User: The target is an M67 family peptidase from Thermoprotei.

Target sequence: MGIRKCRKPLKVKKEILNAILCEAKRNSIEICGLLFGTISKESFNVLSYALIRNVENSPISFKMDPREMFSEIIKHRNKSMDIVGLFHSHMTSVAPSTKDLYYMRLWNVPWLIVDRRGNFSAYIIENDELCLVETIVVE

Starting nanobody, numbered sequentially along the chain: QVQLVETGGGLVQPGGSLRLSCTASGFIFSDFIMTWYRQAPGKQRELVAVISSDGGYSNYTDSVRGRFTISRDNTKNMVYLQMNSLKPEDTAVYYCNVLILRSWGQGTQVTVSS

This is the structural model for those sequences.
Amino acid sequence: MGIRKCRKPLKVKKEILNAILCEAKRNSIEICGLLFGTISKESFNVLSYALIRNVENSPISFKMDPREMFSEIIKHRNKSMDIVGLFHSHMTSVAPSTKDLYYMRLWNVPWLIVDRRGNFSAYIIENDELCLVETIVVE
Amino acid sequence: QVQLVETGGGLVQPGGSLRLSCTASGFIFSDFIMTWYRQAPGKQRELVAVISSDGGYSNYTDSVRGRFTISRDNTKNMVYLQMNSLKPEDTAVYYCNVLILRSWGQGTQVTVSS
């Protein structure tokens, strides 16, 4: 790690993280989706997730299906949950790609990147600077 | 530097129409899903409409479905909200966004009253 650590961690239940890692392992293309929950002064709290269809069907890139995104956003707002992060998988590395960095500047929530081997890291851009977001796994 | 500037609001009678515009700069507009949100006094900001990056998919909350139409012009970096059959309940400040931008512009006030 040579990246500055952000102050606000991503807190995720073990069962959610394990489900995402399992999906990444089972797929030969990039998976992607949304993390839902609450944002407090102390943390981004992940309470739910939604796997969203990757319309690119690619091992090296992703694009979320907009109709599934809309459906999940509305469903979670009805439960008083907001988007607190995104996730997607990479085949070889858990570092953000150039394309990831481009979108992260506008979609300014933690991006959880996982690989097919059980590795994961989270990132956010703050003040035009890439920061490592500590992932705290809770029971 | 990302900027989203909303215009086209105003005072209108019930049953009337308004067309809101949003001018985007500081990013490649055609790469992003665009949304309209609104916020009435004392209420939480709510999602109103979404449009996919190429304009091929759009959707609306139930309270505005059939009355509002979202559209975009990727050559002009503009997103629009055509609002027909306006009701007093539509009174709010309207904002455009790229779905999850955590900072907001000033928005444009829509007031529906007789």

Every structure and every change in binding here is computed, and none is confirmed by measurement.

What is the verdict on the nanobody mutations D31->P and I100->T together?

Model: Detrimental to predicted binding. In CDR1, D31 hydrogen-bonds to target Y102 and packs against Y103, whereas proline only grazes Y103. In CDR3, I100 touches target I83, W107 and V109, and threonine keeps only W107. Binder V98 also loses its backbone hydrogen bond to W107. Either mutation could be responsible, and neither is kept.

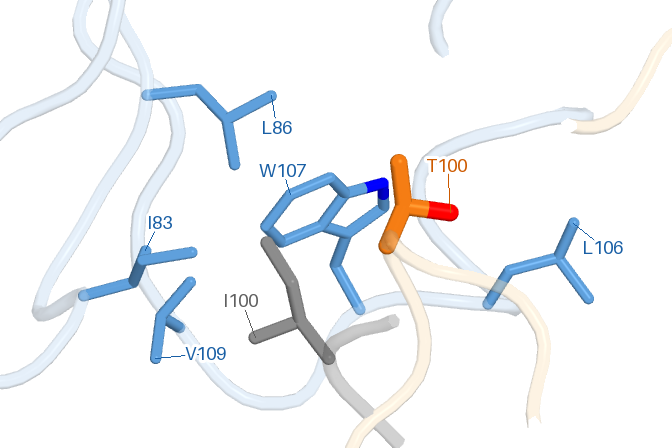
I100->T near target I83, W107 and V109, with the old side chain gray, the new one orange and target residues blue. Throughout, dashed lines are the polar contacts of just the one model drawn; some don't hold up in repeat predictions, and the text doesn't count them.

User: Where does I100->T alone land relative to the best design so far?

Model: Below it in the predictions, so the starting design stays. The smaller, more polar threonine again gives up target I83 and V109. Binder V98 loses its bond to target W107, and binder V2 leaves target L106, so neither loss requires the proline.

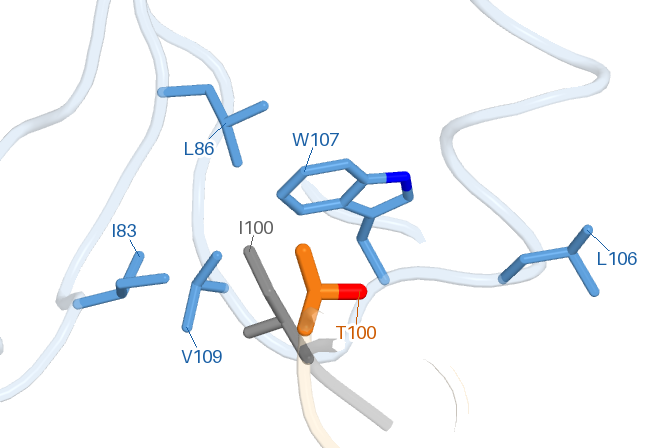
I100->T with target I83, L106, W107 and V109.

User: Is L101->N tolerated without loss of predicted affinity?

Model: Yes, and predicted affinity even improves, making this the best design so far. Leucine and asparagine at this CDR3 position both just brush target L106, so the contacts do not explain the gain.

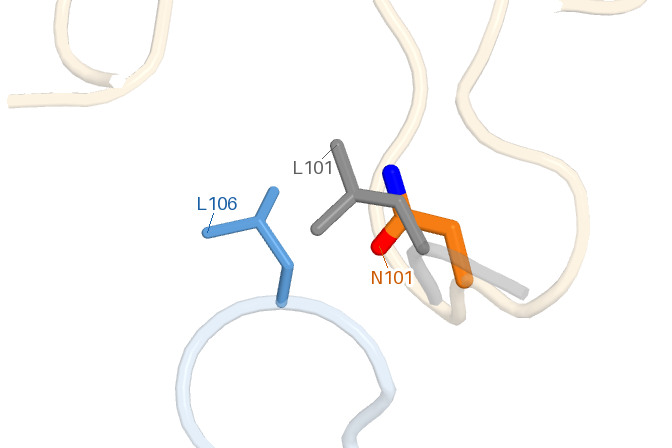
L101->N beside target L106.

User: With N101 in place, what is the verdict on D31->S?

Model: Detrimental, by prediction, so D31 stays. Aspartate hydrogen-bonds to target Y102 and packs against it. Serine instead rests on target Y103 and bonds to it through the backbone. The carboxylate's link to Y102 appears to be the more useful arrangement.

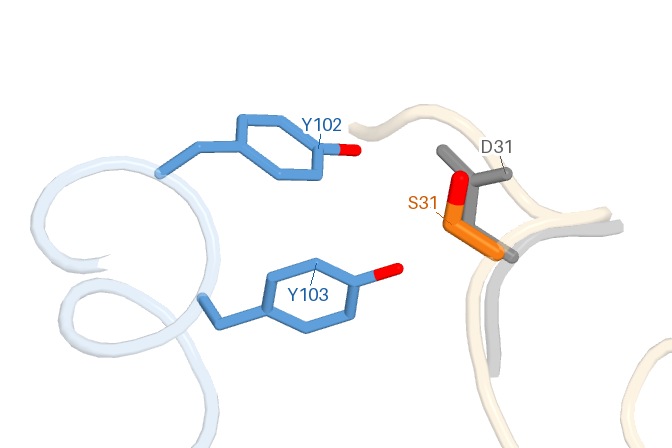
D31->S with target Y102 and Y103.

User: Where does the mutant with F32->R and S53->P land?

Model: Far below the best design so far in predicted binding, and it is dropped. F32 in CDR1 nestles among target Y102, Y103, L106 and W107, while arginine retains only L106. In CDR2, S53 skims target K63, and proline finds no lasting partner. Losing the aromatic packing is the likelier cause, though this pair cannot establish that.

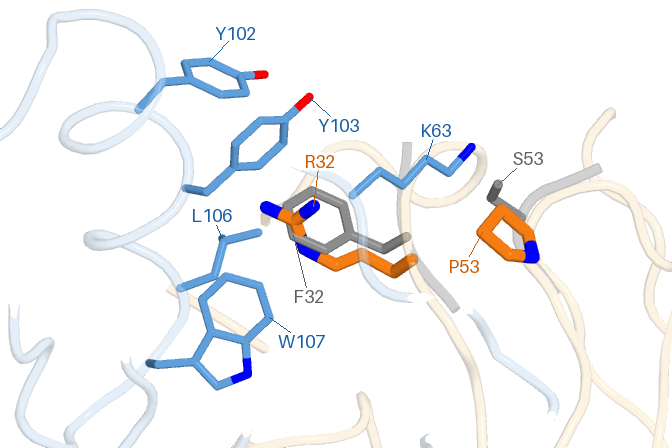
F32->R and S53->P with target K63, Y102, Y103, L106 and W107.

User: Are V50->N and S52->G tolerated together?

Model: No, predicted affinity falls sharply, so both are discarded. These CDR2 positions face a target helix. Asparagine still meets target F70, as valine does, but puts a polar amide against the ring. Glycine loses most of serine's contact with target P66. Either change could weaken the fit against this nonpolar surface.

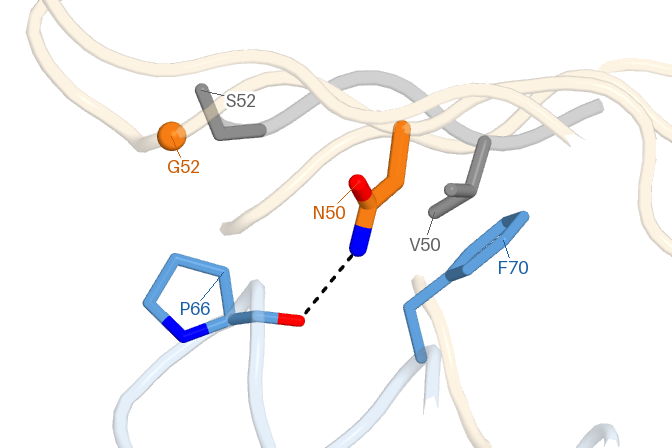
V50->N and S52->G with target P66 and F70.

User: What is the verdict on F27->M?

Model: Strongly detrimental in the predictions, so F27 stays. Both side chains at this CDR1 position lie against target L106. With methionine, however, binder D31 loses its hydrogen bond to target Y102, and binder V98 comes away from L106. The rigid ring may help position its neighbours in a way that a flexible chain cannot.

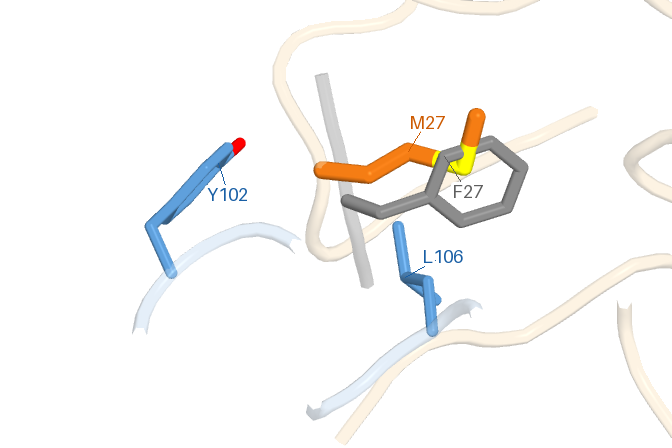
F27->M with target Y102 and L106.

User: Where does F27->L combined with Y57->W land?

Model: Far below the best design so far, as modelled, and neither is kept. Leucine makes only glancing contact with target Y102 and L106, and binder D31 again loses its bond to Y102. In CDR2, tryptophan keeps tyrosine's contacts with target P66 and R67 and adds F70. The resemblance to the methionine mutant points toward position 27, but the tryptophan's own effect is unknown.

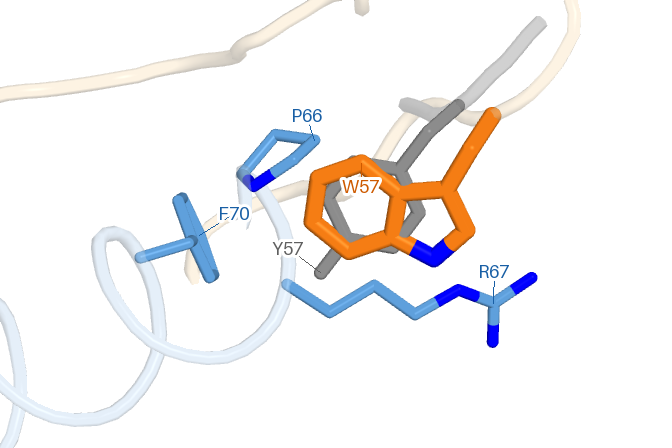
Y57->W with target P66, R67 and F70.

User: Is I100->G tolerated?

Model: Yes, and predicted affinity rises, so G100 joins N101 in the best design so far. Isoleucine's packing on target I83, W107 and V109 gives way to a hydrogen bond between the glycine backbone and that of target N108. Binder I33 also shifts from target P66 to M69 and F70. CDR3 may settle better against the target loop, outweighing the lost packing.

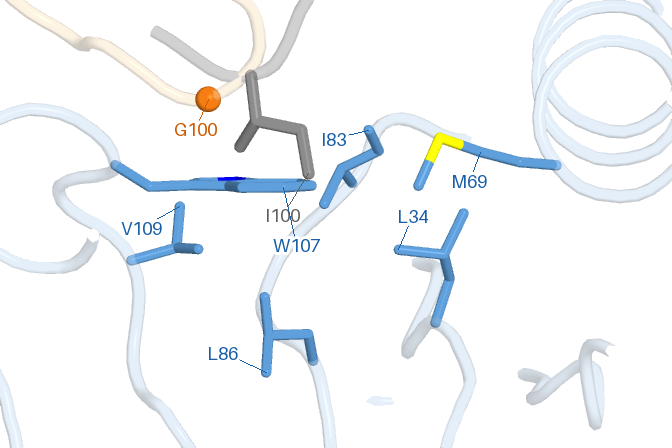
I100->G with target M69, I83, W107 and V109.

User: What is the verdict on F32->R by itself?

Model: Strongly detrimental to predicted binding, so F32 stays. Arginine touches target L106 and hydrogen-bonds to its backbone, but abandons Y102 and Y103. Binder V2 and V98 also lose L106. A new hydrogen bond seems a poor exchange for a ring that fits among nonpolar and aromatic side chains.

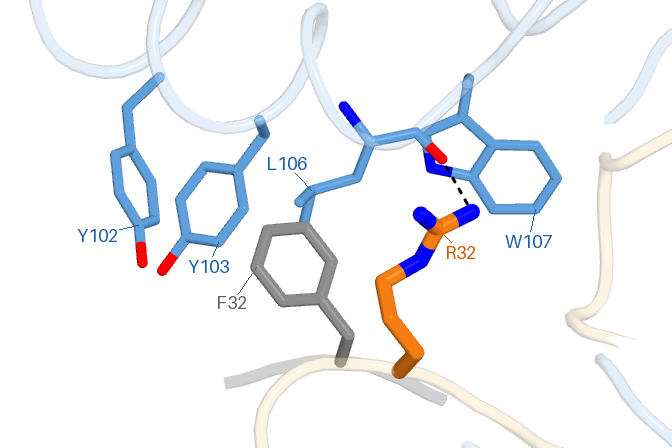
F32->R with target Y102, Y103, L106 and W107.

User: Where does G100->T land?

Model: On par with the best design so far in the predictions, and G100 is retained. Threonine preserves the backbone bond to target N108 and adds packing on I83 and V109. Meanwhile, binder N101 loses hydrogen bonds that it makes in the glycine design, to target N108 and the L106 backbone. These changes may cancel out. Threonine fares worse than isoleucine alongside L101 but matches glycine alongside N101, which suggests that its effect depends on the surrounding loop.

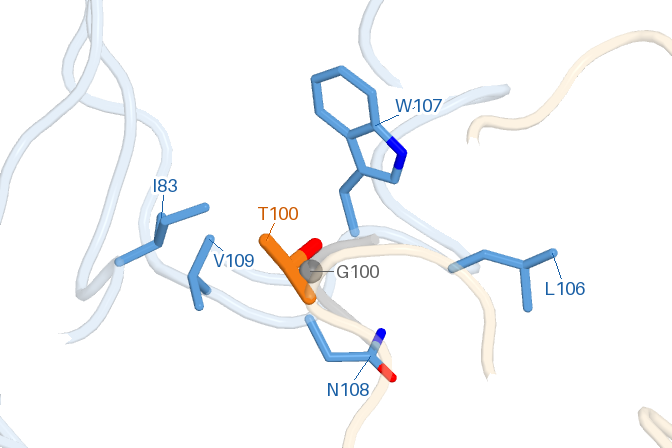
G100->T with target I83, L106, N108 and V109.

User: Is I33->V tolerated?

Model: Yes, with predicted affinity about unchanged, and I33 is retained. Valine, one carbon smaller, keeps this CDR1 position on target F70 but no longer reaches M69. Binder R102 also loses a hydrogen bond to the target N108 backbone. Neither loss appears to cost much.

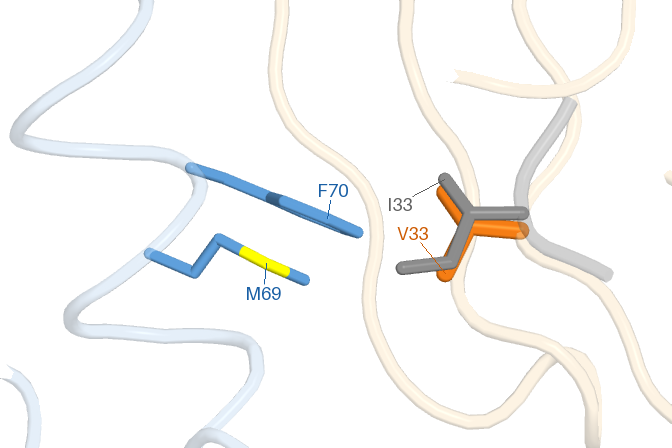
I33->V with target M69 and F70.

User: What is the verdict on F27->P?

Model: Strongly detrimental, by prediction, and it is dropped. Proline loses phenylalanine's contact with target L106, as does binder V2, and binder F32 separates from target Y102 and Y103. Removing the ring and constraining the backbone probably disturbs CDR1 more widely.

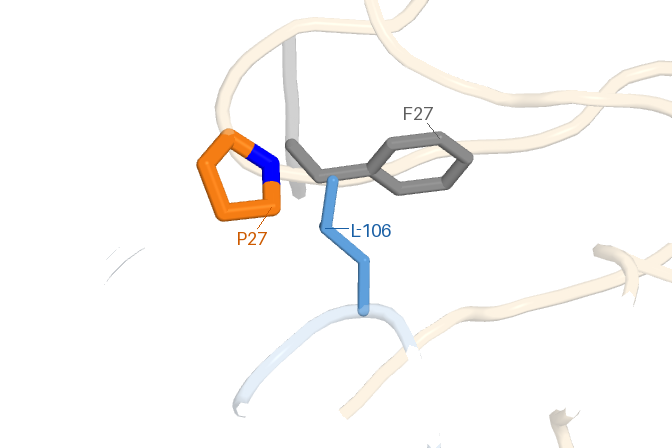
F27->P near target L106.

User: Where does L99->G land?

Model: Far below the best design so far in the predictions, so L99 stays. From CDR3, leucine reaches a hydrophobic patch of target M69, I73, I83 and W107. Glycine has no side chain to fill it, which plausibly removes an anchor. The mutant's modelled placement is too uncertain to describe its contacts.

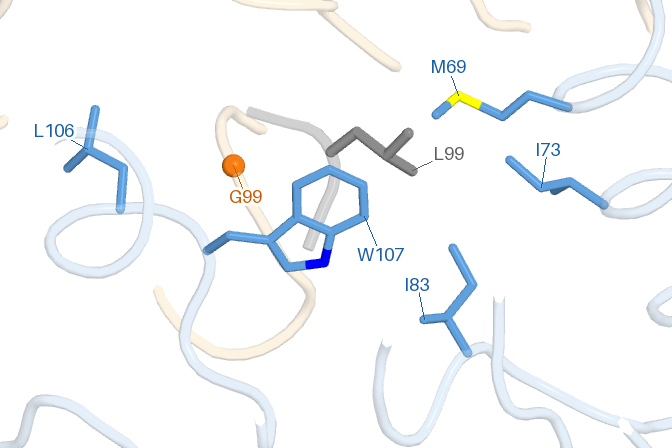
L99->G laid onto the earlier design's pose, with target M69, I73, I83 and W107.

User: Are S58->K and L99->Y tolerated together?

Model: No, much of the predicted affinity is lost, and both are discarded. Serine and lysine at CDR2 position 58 each just brush target F70. Tyrosine at 99 keeps packing on target I73 and I83 and hydrogen-bonds to D82 and the I83 backbone, but loses leucine's packing on M69 and W107. Binder D31 and F32 also leave target Y102. The larger, polar-tipped ring may fit the patch badly, although the lysine could contribute.

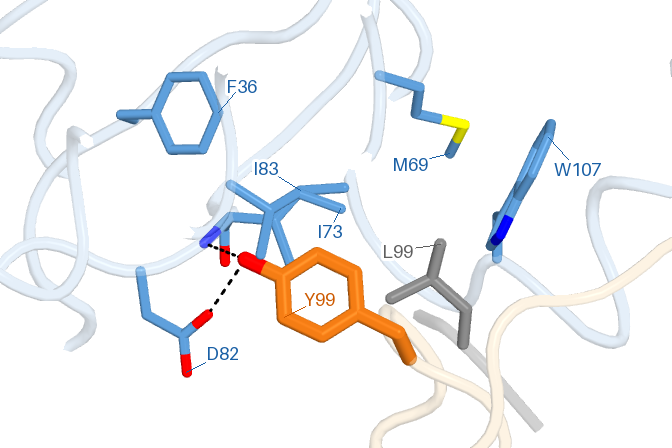
L99->Y with target M69, I73, D82, I83 and W107.

User: What is the verdict on F27->Y with G56->E?

Model: Beneficial to predicted binding, and both are carried forward. Tyrosine preserves the aromatic ring and its packing on target L106. Neither glycine nor glutamate at CDR2 position 56 holds a steady contact with the target, and binder Y57 loses touch with target F70. The contacts do not account for the improvement, and neither mutation can be credited alone.

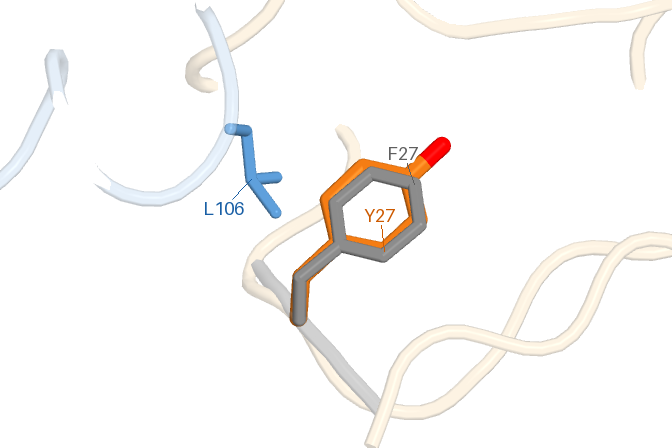
F27->Y beside target L106.

User: Which design is best overall?

Model: The one carrying F27->Y, G56->E, I100->G and L101->N. It is predicted to bind far better than the starting nanobody, with a confidently modelled interface.

Its sequence is: QVQLVETGGGLVQPGGSLRLSCTASGYIFSDFIMTWYRQAPGKQRELVAVISSDGEYSNYTDSVRGRFTISRDNTKNMVYLQMNSLKPEDTAVYYCNVLGNRSWGQGTQVTVSS

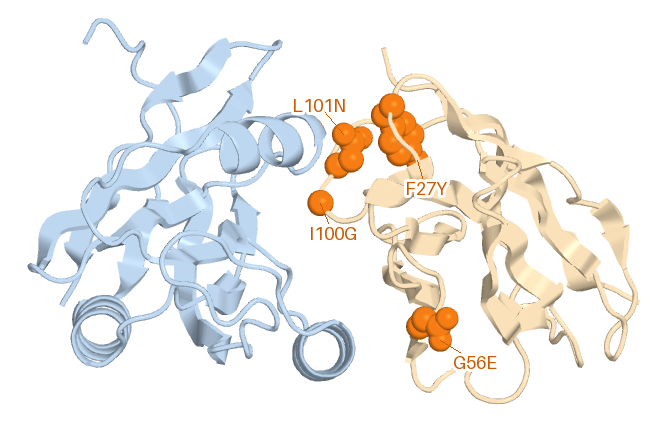
The whole final complex, with the target pale blue, the binder pale orange and side chains that differ from the start as orange spheres.

User: What does this target want from a binder?

Model: The predictions favor aromatic rings at binder positions 27 and 32, against the target helix bearing Y102, Y103 and L106. Phenylalanine or tyrosine suits 27, phenylalanine suits 32, and aspartate at 31 supplies a hydrogen bond to target Y102.

They favor leucine at binder 99, in the hydrophobic patch around target I73 and W107. Next to it, glycine or threonine at 100, with asparagine at 101, allows backbone bonding to target N108. On the helix bearing target P66 and F70, isoleucine or valine serves at binder 33. Binder V50 and S52 are worth keeping there too, though the evidence covers them only as a pair.

The predictions argue against methionine or proline at binder 27, serine at 31, arginine at 32 and glycine at 99. Leucine at 27 and tyrosine at 99 are also suspect, but each appears only alongside another mutation. Overall, they favor keeping the aromatic and hydrophobic anchors, since new hydrogen bonds do not rescue the mutants that replace F32 or L99.